An arginine in a target helix, surrounded by other arginines, marks this site on the ribonuclease P protein component of Candidatus Saccharibacteria. Lysine-bearing loops and a helix displaying leucine and tyrosine lie alongside. The binder is an 85-residue helical minibinder. All structures and binding outcomes described here are computed rather than measured.

Target sequence: MLERRFRFHGQGGLRWLYRKGRSVSNQHMSLKYSRNASRVHSRFTVVVTKKVYKAAAKRNRIRRRVYEIVRRHWQQIEAPYDIALTVRDPLALVMPPEELSQAVLGLLASARLLKNQQVEGGLK

Starting binder sequence: QGMSEEEFEDLVDNWMDEAEDAYDEYGEDYDESPREVKGMIDFLVDEFGFPPAVRRRAIRRLKRRFARFLRRKLGRPPDYSLDDQ

Predicted starting complex, target first:
């Protein structure tokens, strides 16, 4: 589970993110993001809408699944960004972990929010 | 652009989901309570210019959901409109 200090709930970040933020999406989810130079760390929120599941327990399970993917890759995510990921696909509840990870990381890559780890070996 | 009414309602519901889940995970961390969520509703309504009807609907849903949650956990809902402080 991603630490609460890296989760994003504050009023000020929402203002900028929704007024000026950029978006990418795939068939399962969308991602809004905006650089926030006033912070050192990125902040992340996962939104699961009632349209996905009426039962809050199922929505919370999806949030936990996505937050765990973010936690595992935290050092690979660019900073300092405010990031909101909205899940629209009910398959996120039951999707195999590898597929869900690919969906989340694919969006982060599309937004250029994954650090370029391969460049460290550029010996030629 | 800004925030759509759907996005606003989704965020409000998301905050309520997280508050209830945090109570199950961290105990009495429910102080991200309906009063705090109401403050966020008021902030977003002012910031993004939502109509009064949108605000009223969000507040009504918040009160109903919070009352139902507290009845389940505490046996009766507190009434924030009658706060003794």
């Amino acid at each position: 589970m991603l630490e609460r200090r890296f989760r994003f709930h504050g009023q000020g970040g929402l203002r900028w993110l929704y007024r000026k933020g950029r978006s990418v999406s795939n068939q399962h989810m969308s991602l809004k993001y905006s650089r926030n130079a006033s912070r050192v760390h990125s902040r992340f929120t996962v939104v699961v809408t009632k349209k996905v599941y009426k039962a809050a327990a199922k929505r919370n399970r999806i949030r936990r699944r996505v937050y765990e993917i973010v936690r595992r890759h935290w050092q690979q995510i660019e900073a300092p960004y405010d990031i909101a990921l909205t899940v629209r696909d009910p398959l996120a509840l039951v999707m195999p972990p590898e597929e869900l990870s690919q969906a989340v990381l694919g969006l982060l890559a599309s937004a250029r929010l994954l650090k370029n780890q391969q460049v460290e070996g550029g010996l030629k | 652009q800004g925030m759509s009414e759907e996005e606003f309602e989704d965020l409000v519901d998301n905050w309520m989901d997280e508050a209830e889940d945090a109570y199950d995970e961290y105990g009495e961390d429910y102080d991200e309570s309906p009063r705090e969520v109401k403050g966020m509703i008021d902030f977003l309504v002012d910031e993004f210019g939502f109509p009064p009807a949108v605000r009223r609907r969000a507040i009504r849903r918040l009160k109903r959901r919070f009352a139902r949650f507290l009845r389940r956990k505490l046996g009766r809902p507190p009434d924030y409109s009658l706060d003794d402080q």

The arginine in question is the target's Arg63, flanked by Arg59 and Arg64. The binder's first helix presents acidic side chains to this group, while its second helix faces the target's stretch from Gln11 to Arg19. Each variant is compared with the working design, the best sequence found up to that point.

## Variant 1: Asp21Leu

With Asp21Leu in the binder's first helix, predicted binding is stronger. The aspartate touches the target's Asn60 and forms a salt bridge with Arg64. Leucine gives up that charge pairing but lies against a broader surface, made of the target's Met1, Asn60, Arg63, Arg64 and Tyr67. Arginine has a hydrocarbon stem beneath its charged tip, so even a basic patch can accommodate a nonpolar group.

Nearby, binder Glu18 gains a salt bridge to the target's Arg7 and a hydrogen bond to Thr45, so the benefit may come partly from neighbors. Leu21 enters the working design.

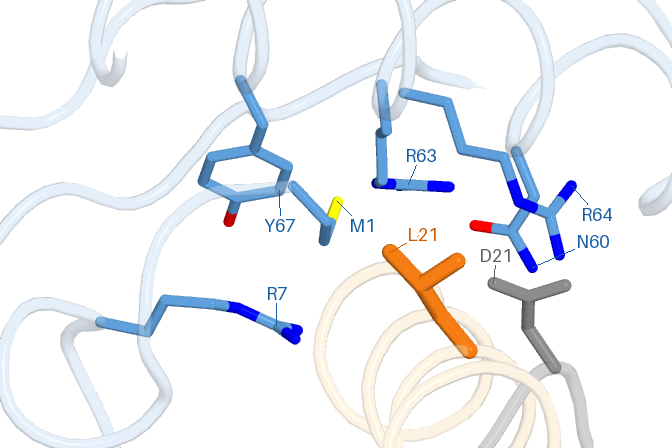
Asp21Leu, with the old side chain in gray, the new one in orange and target residues, including Met1, Arg63, Arg64 and Tyr67, in blue. These views use one predicted model apiece and draw its polar contacts as dashes; the discussion ignores those that don't recur across predictions.

## Variant 2: Glu18Met

Glu18Met, in the same helix, is strongly disfavored by the calculation. Glutamate pairs with the target's Arg7 and hydrogen-bonds to Thr45 and Tyr67, whereas methionine merely rests against Arg63 and Tyr67. Binder Leu21 also loses touch with the target's Tyr67. The likely lesson is that hydroxyl and guanidinium groups need polar partners here, which a nonpolar chain of similar length cannot supply. Glu18 stays.

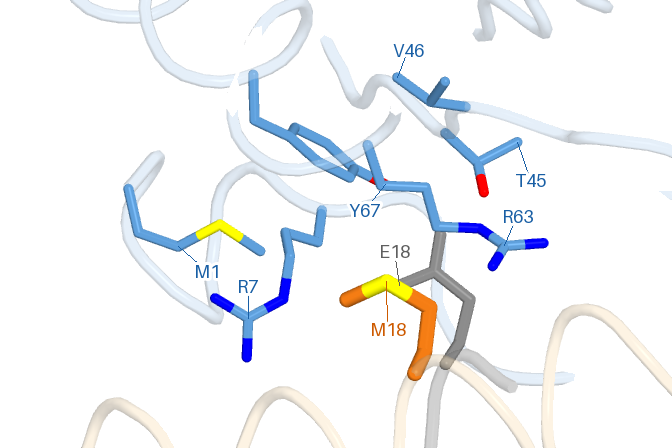
Glu18Met beside the target's Arg7, Thr45, Arg63 and Tyr67.

## Variant 3: Glu36Tyr

The replacement Glu36Tyr, in the second helix, is expected to hurt binding. Glutamate hydrogen-bonds to the target's His9 and to the backbone of Gly10. Tyrosine touches the same residues without making those bonds. An exposed loop backbone probably suits a flexible carboxylate better than a bulky ring, and the glutamate is retained.

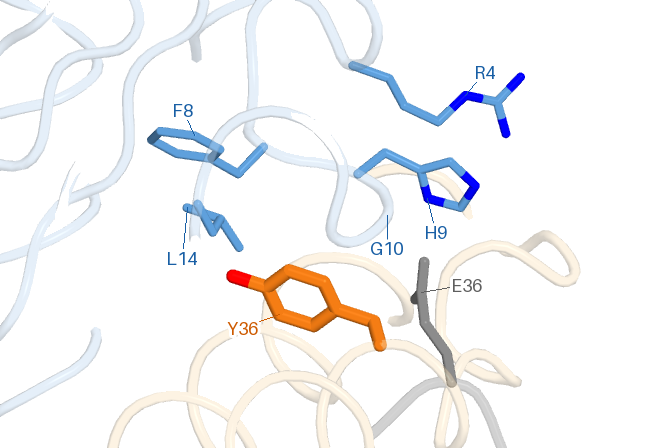
Glu36Tyr near the target's His9 and Gly10.

## Variant 4: Asp17Thr

When Asp17Thr is made in the first helix, the modelled interaction gets weaker. Aspartate forms salt bridges with the target's Arg59 and Arg63, while the neutral threonine keeps only a simple contact with Arg63. Binder Asp13 picks up Arg59, but Leu21 loses much of its packing. A negative charge at position 17 appears to hold this part of the helix against the arginines, and Asp17 remains.

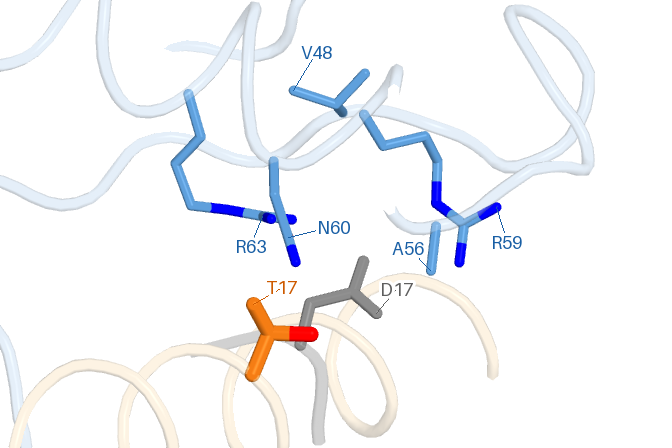
Asp17Thr facing the target's Arg59, Asn60 and Arg63.

## Variant 5: Leu74Pro

Leu74Pro, in the third helix, gives weaker predicted binding. Neither side chain makes a lasting contact with the target, although binder Glu36 loses its hydrogen bond to the backbone of the target's Gly10. Proline lacks the amide hydrogen used in helical bonding, so a disturbance of the binder's own fold is a plausible cause. The leucine is kept.

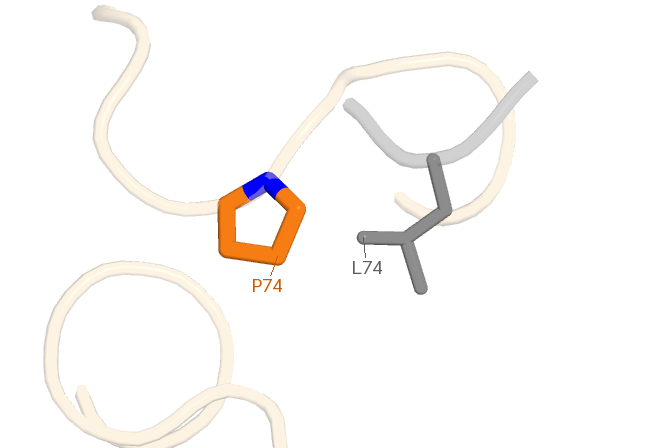
Leu74Pro, with the old binder laid onto the new pose and no target residue near enough to draw.

## Variant 6: Leu21Glu

The calculation disfavors Leu21Glu. Like the original aspartate, glutamate touches the target's Asn60 and pairs with Arg64, leaving behind leucine's contacts with Met1, Arg63 and Tyr67. Binder Glu18 also loses its links to the target's Arg7 and Thr45. In this setting, the new salt bridge seems not to repay those losses, and Leu21 stays in place.

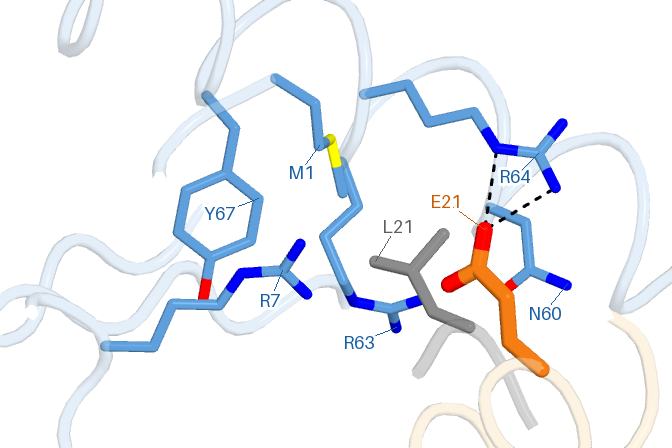
Leu21Glu among the target's Met1, Asn60, Arg63, Arg64 and Tyr67.

## Variant 7: Phe43Ile

With Phe43Ile in the second helix, the modelled interaction gets stronger. Both side chains lie against the target's Gln11, Leu14 and Arg15, so the direct contacts do not explain the difference.

The smaller isoleucine may let the binder settle differently. Binder Asp46 gains a salt bridge to the target's Arg15, and binder Asp10 gains one to Lys51. Binder Glu36 trades its hydrogen bonds with the target's His9 and Gly10 for one to the Gln11 backbone. The working design now carries Leu21 and Ile43.

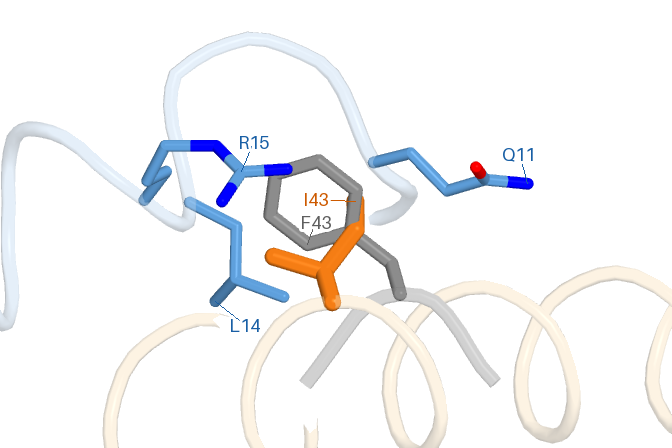
Phe43Ile against the target's Gln11, Leu14 and Arg15.

## Variant 8: Leu11Phe

Predicted binding is much weaker with Leu11Phe in the first helix. Leucine sits against the target's Tyr18 and Val47, and phenylalanine reaches the same partners. Elsewhere, binder Asp10 loses the target's Lys51, and binder Glu36 loses its hold on Gly10 and Gln11. The larger, rigid ring may wedge the surfaces apart, which suggests that hydrophobic character alone is insufficient here. Leu11 is retained.

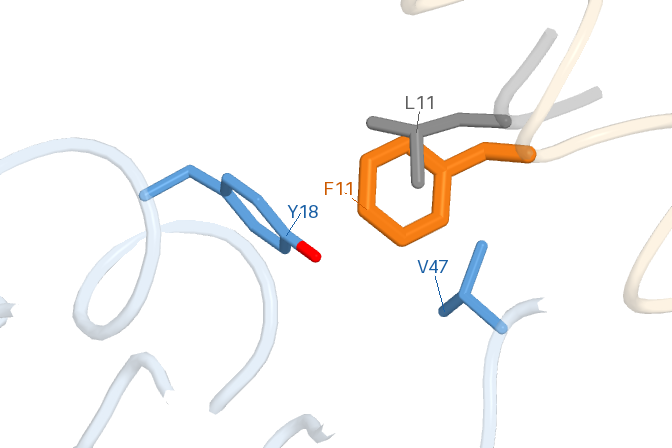
Leu11Phe next to the target's Tyr18 and Val47.

## Variant 9: Leu21Asp

Leu21Asp restores the starting residue and leaves predicted binding about the same. Aspartate again exchanges leucine's broad packing for contact with the target's Asn60 and a salt bridge to Arg64. Binder Asn14 regains a hydrogen bond to the backbone of the target's Val46, while binder Glu18 loses its bond to Thr45.

This qualifies the earlier results at position 21. Leucine's advantage over aspartate is not evident once Ile43 is present, so it may depend on the surrounding sequence, and the contacts do not show why. The working design keeps Leu21.

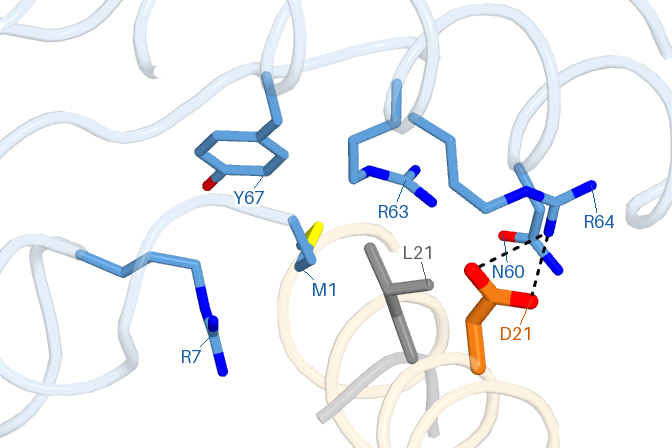
Leu21Asp with the target's Met1, Asn60, Arg63, Arg64 and Tyr67.

## Variant 10: Leu44Ala

Leu44Ala, in the second helix, is expected to hurt the interaction. Leucine meets the target's Leu14, but alanine is too short to maintain any contact. Trimming the side chain probably leaves a gap where nonpolar surfaces had shielded each other from water. The working design is unchanged.

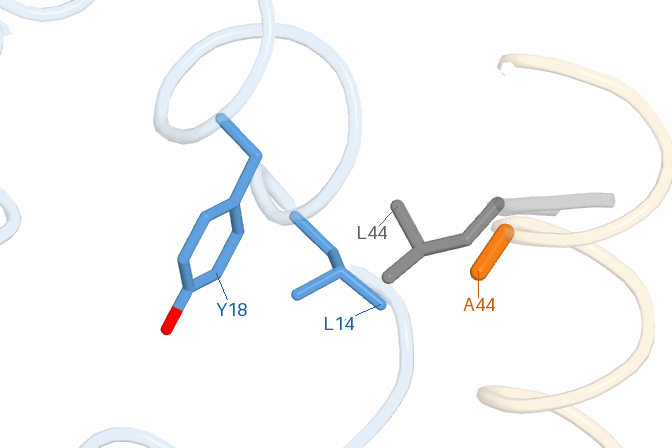
Leu44Ala near the target's Leu14 and Tyr18.

## Variant 11: Phe48Ser

Further along that helix, Phe48Ser makes the modelled interaction far weaker. Phenylalanine lies against the target's Tyr18, whereas the small, polar serine has no persistent target partner. The losses spread: binder Ile43 parts from the target's Leu14, and binder Asp46 from Arg15. The ring therefore seems to help seat the whole second helix, and Phe48 stays.

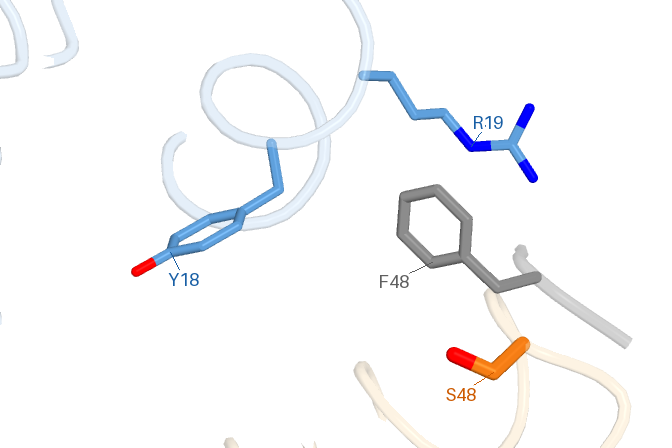
Phe48Ser beside the target's Tyr18 and Arg19.

## Variant 12: Arg65Glu

Arg65Glu, in the third helix, is heavily disfavored by the calculation. The binder's arginine sits close to the target's Arg59, an apparent repulsion. Glutamate removes it and forms a salt bridge with the target's Lys50, yet binder Leu21 loses the target's Asn60, and binder Glu36 loses Gly10 and Gln11.

The local contacts do not account for this outcome. One possibility is that Arg65 stabilizes the binder by offsetting the many acidic residues of its first helix. The arginine is kept.

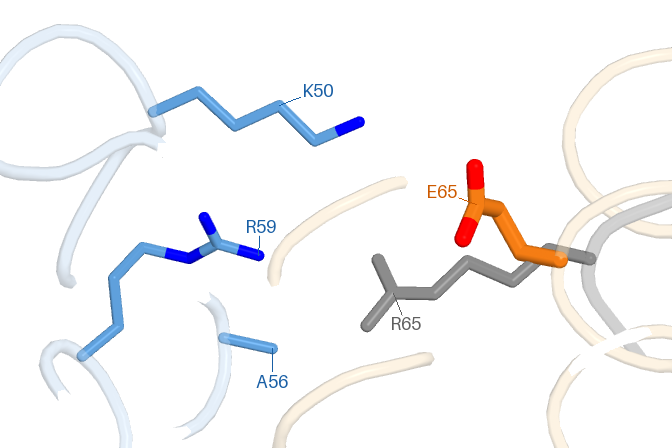
Arg65Glu near the target's Lys50 and Arg59.

## Variant 13: Leu11Lys

Leu11Lys leads to far weaker predicted binding. Lysine still touches the target's Tyr18 but loses Val47, and binder Glu6 and Asp10 lose contacts with the target's Lys51. A positive charge is probably costly in a nonpolar spot on an already basic protein. Taken with the phenylalanine result, this suggests that position 11 is selective for both shape and hydrophobicity. Leu11 remains.

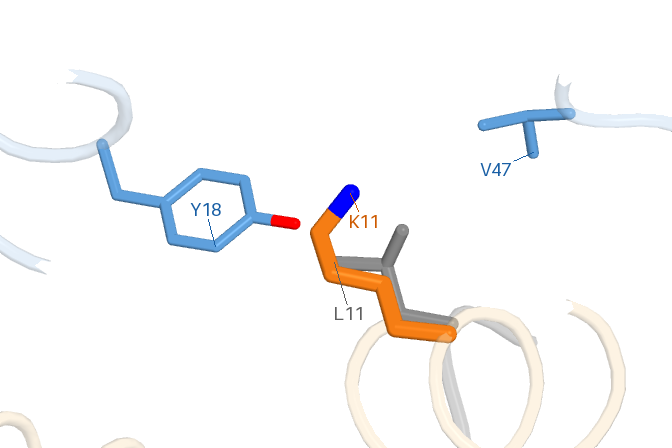
Leu11Lys alongside the target's Tyr18 and Val47.

## Variant 14: Asp24Tyr

Asp24Tyr, in the first helix, is expected neither to help nor to hurt appreciably. Aspartate only grazes the target's Arg64, and tyrosine does the same. Tolerance of so large a change in size and charge suggests a position at the rim of the interface. The replacement is not carried forward.

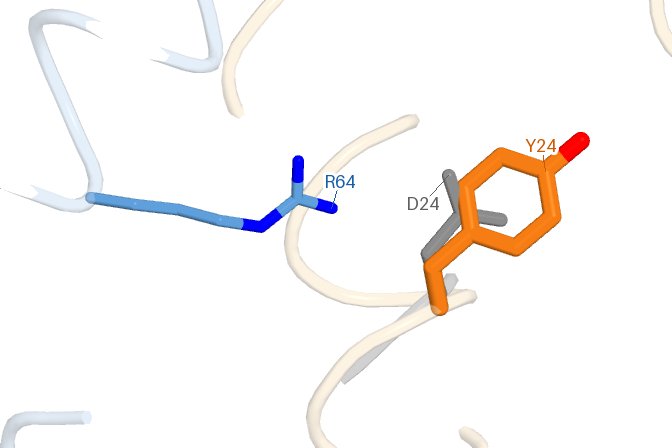
Asp24Tyr near the target's Arg64.

## Variant 15: Asp17Arg

With Asp17Arg, the modelled interaction becomes much weaker. Aspartate bridges the target's Arg59 and Arg63, but the arginine variant yields no reliable bound structure, so its contacts cannot be described. Repulsion among positive charges is the likely cause. This fits the threonine result: removing the negative charge is costly, and reversing it is more so. Asp17 is retained.

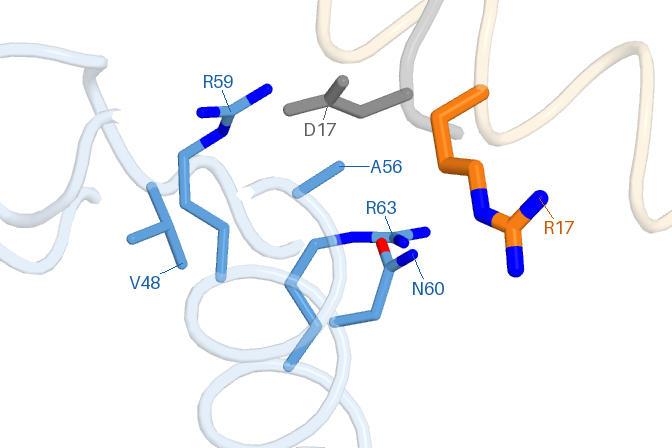
Asp17Arg with the target's Arg59, Asn60 and Arg63.

## Variant 16: Glu18Gln

For Glu18Gln, predicted binding is weaker. Glutamine preserves the hydrogen bonds to the target's Thr45 and Tyr67 and adds one to the Val46 backbone. Being neutral, however, it cannot make the salt bridges that glutamate now forms with the target's Arg7 and Arg63. Binder Tyr26 also loses its packing against the target's Arg4 and Arg7. Since methionine loses the hydrogen bonds too and suffers a larger setback, both charge and hydrogen bonding probably contribute. Glu18 stays.

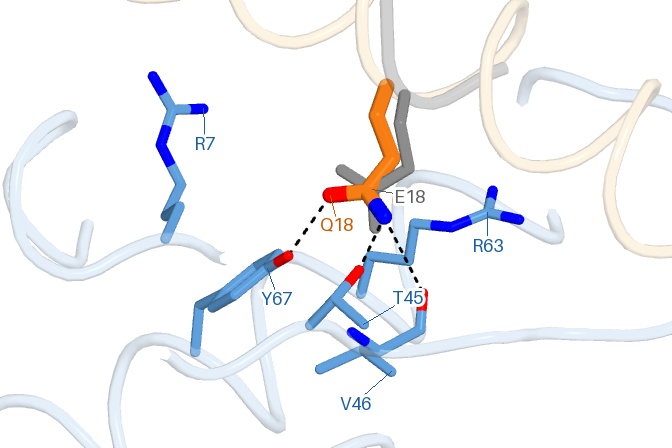
Glu18Gln among the target's Arg7, Thr45, Val46, Arg63 and Tyr67.

## The final design

The best design overall combines Asp21Leu and Phe43Ile. Its predicted binding is much stronger than that of the starting sequence, and its interface is modelled with confidence.

Final binder sequence: QGMSEEEFEDLVDNWMDEAELAYDEYGEDYDESPREVKGMIDILVDEFGFPPAVRRRAIRRLKRRFARFLRRKLGRPPDYSLDDQ

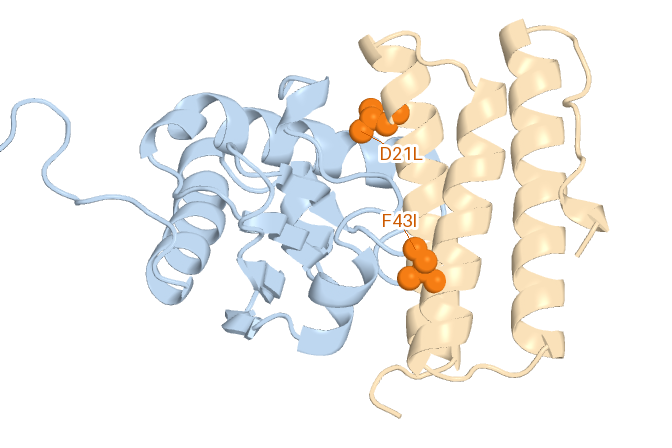
The final complex, with the target in pale blue, the binder in pale orange and the changed side chains, Leu21 and Ile43, as orange spheres.

The predictions favor a binder that meets this target's arginines with well-placed carboxylates: Asp17 toward the target's Arg59 and Arg63, and Glu18 toward Arg7, Arg63, Thr45 and Tyr67. Binder Glu36 is preferred to tyrosine beside the target's Gly10 loop. Other acidic residues meet the target's lysines and outer arginines in the model, but their individual importance is untested.

The calculations also favor closely fitted nonpolar side chains. These are binder Leu11 against the target's Tyr18 and Val47, Phe48 against Tyr18, and Ile43 and Leu44 against Leu14. Binder position 21 suits leucine, although aspartate does about as well alongside Ile43, and position 24 tolerates tyrosine.

The changes to avoid, according to the predictions, are neutralizing binder positions 17 or 18, making 17 positive, putting a phenyl ring or lysine at 11, and shrinking 44 or 48. They also argue against proline at 74 and glutamate at 65, even though the latter removes an apparent clash of charges.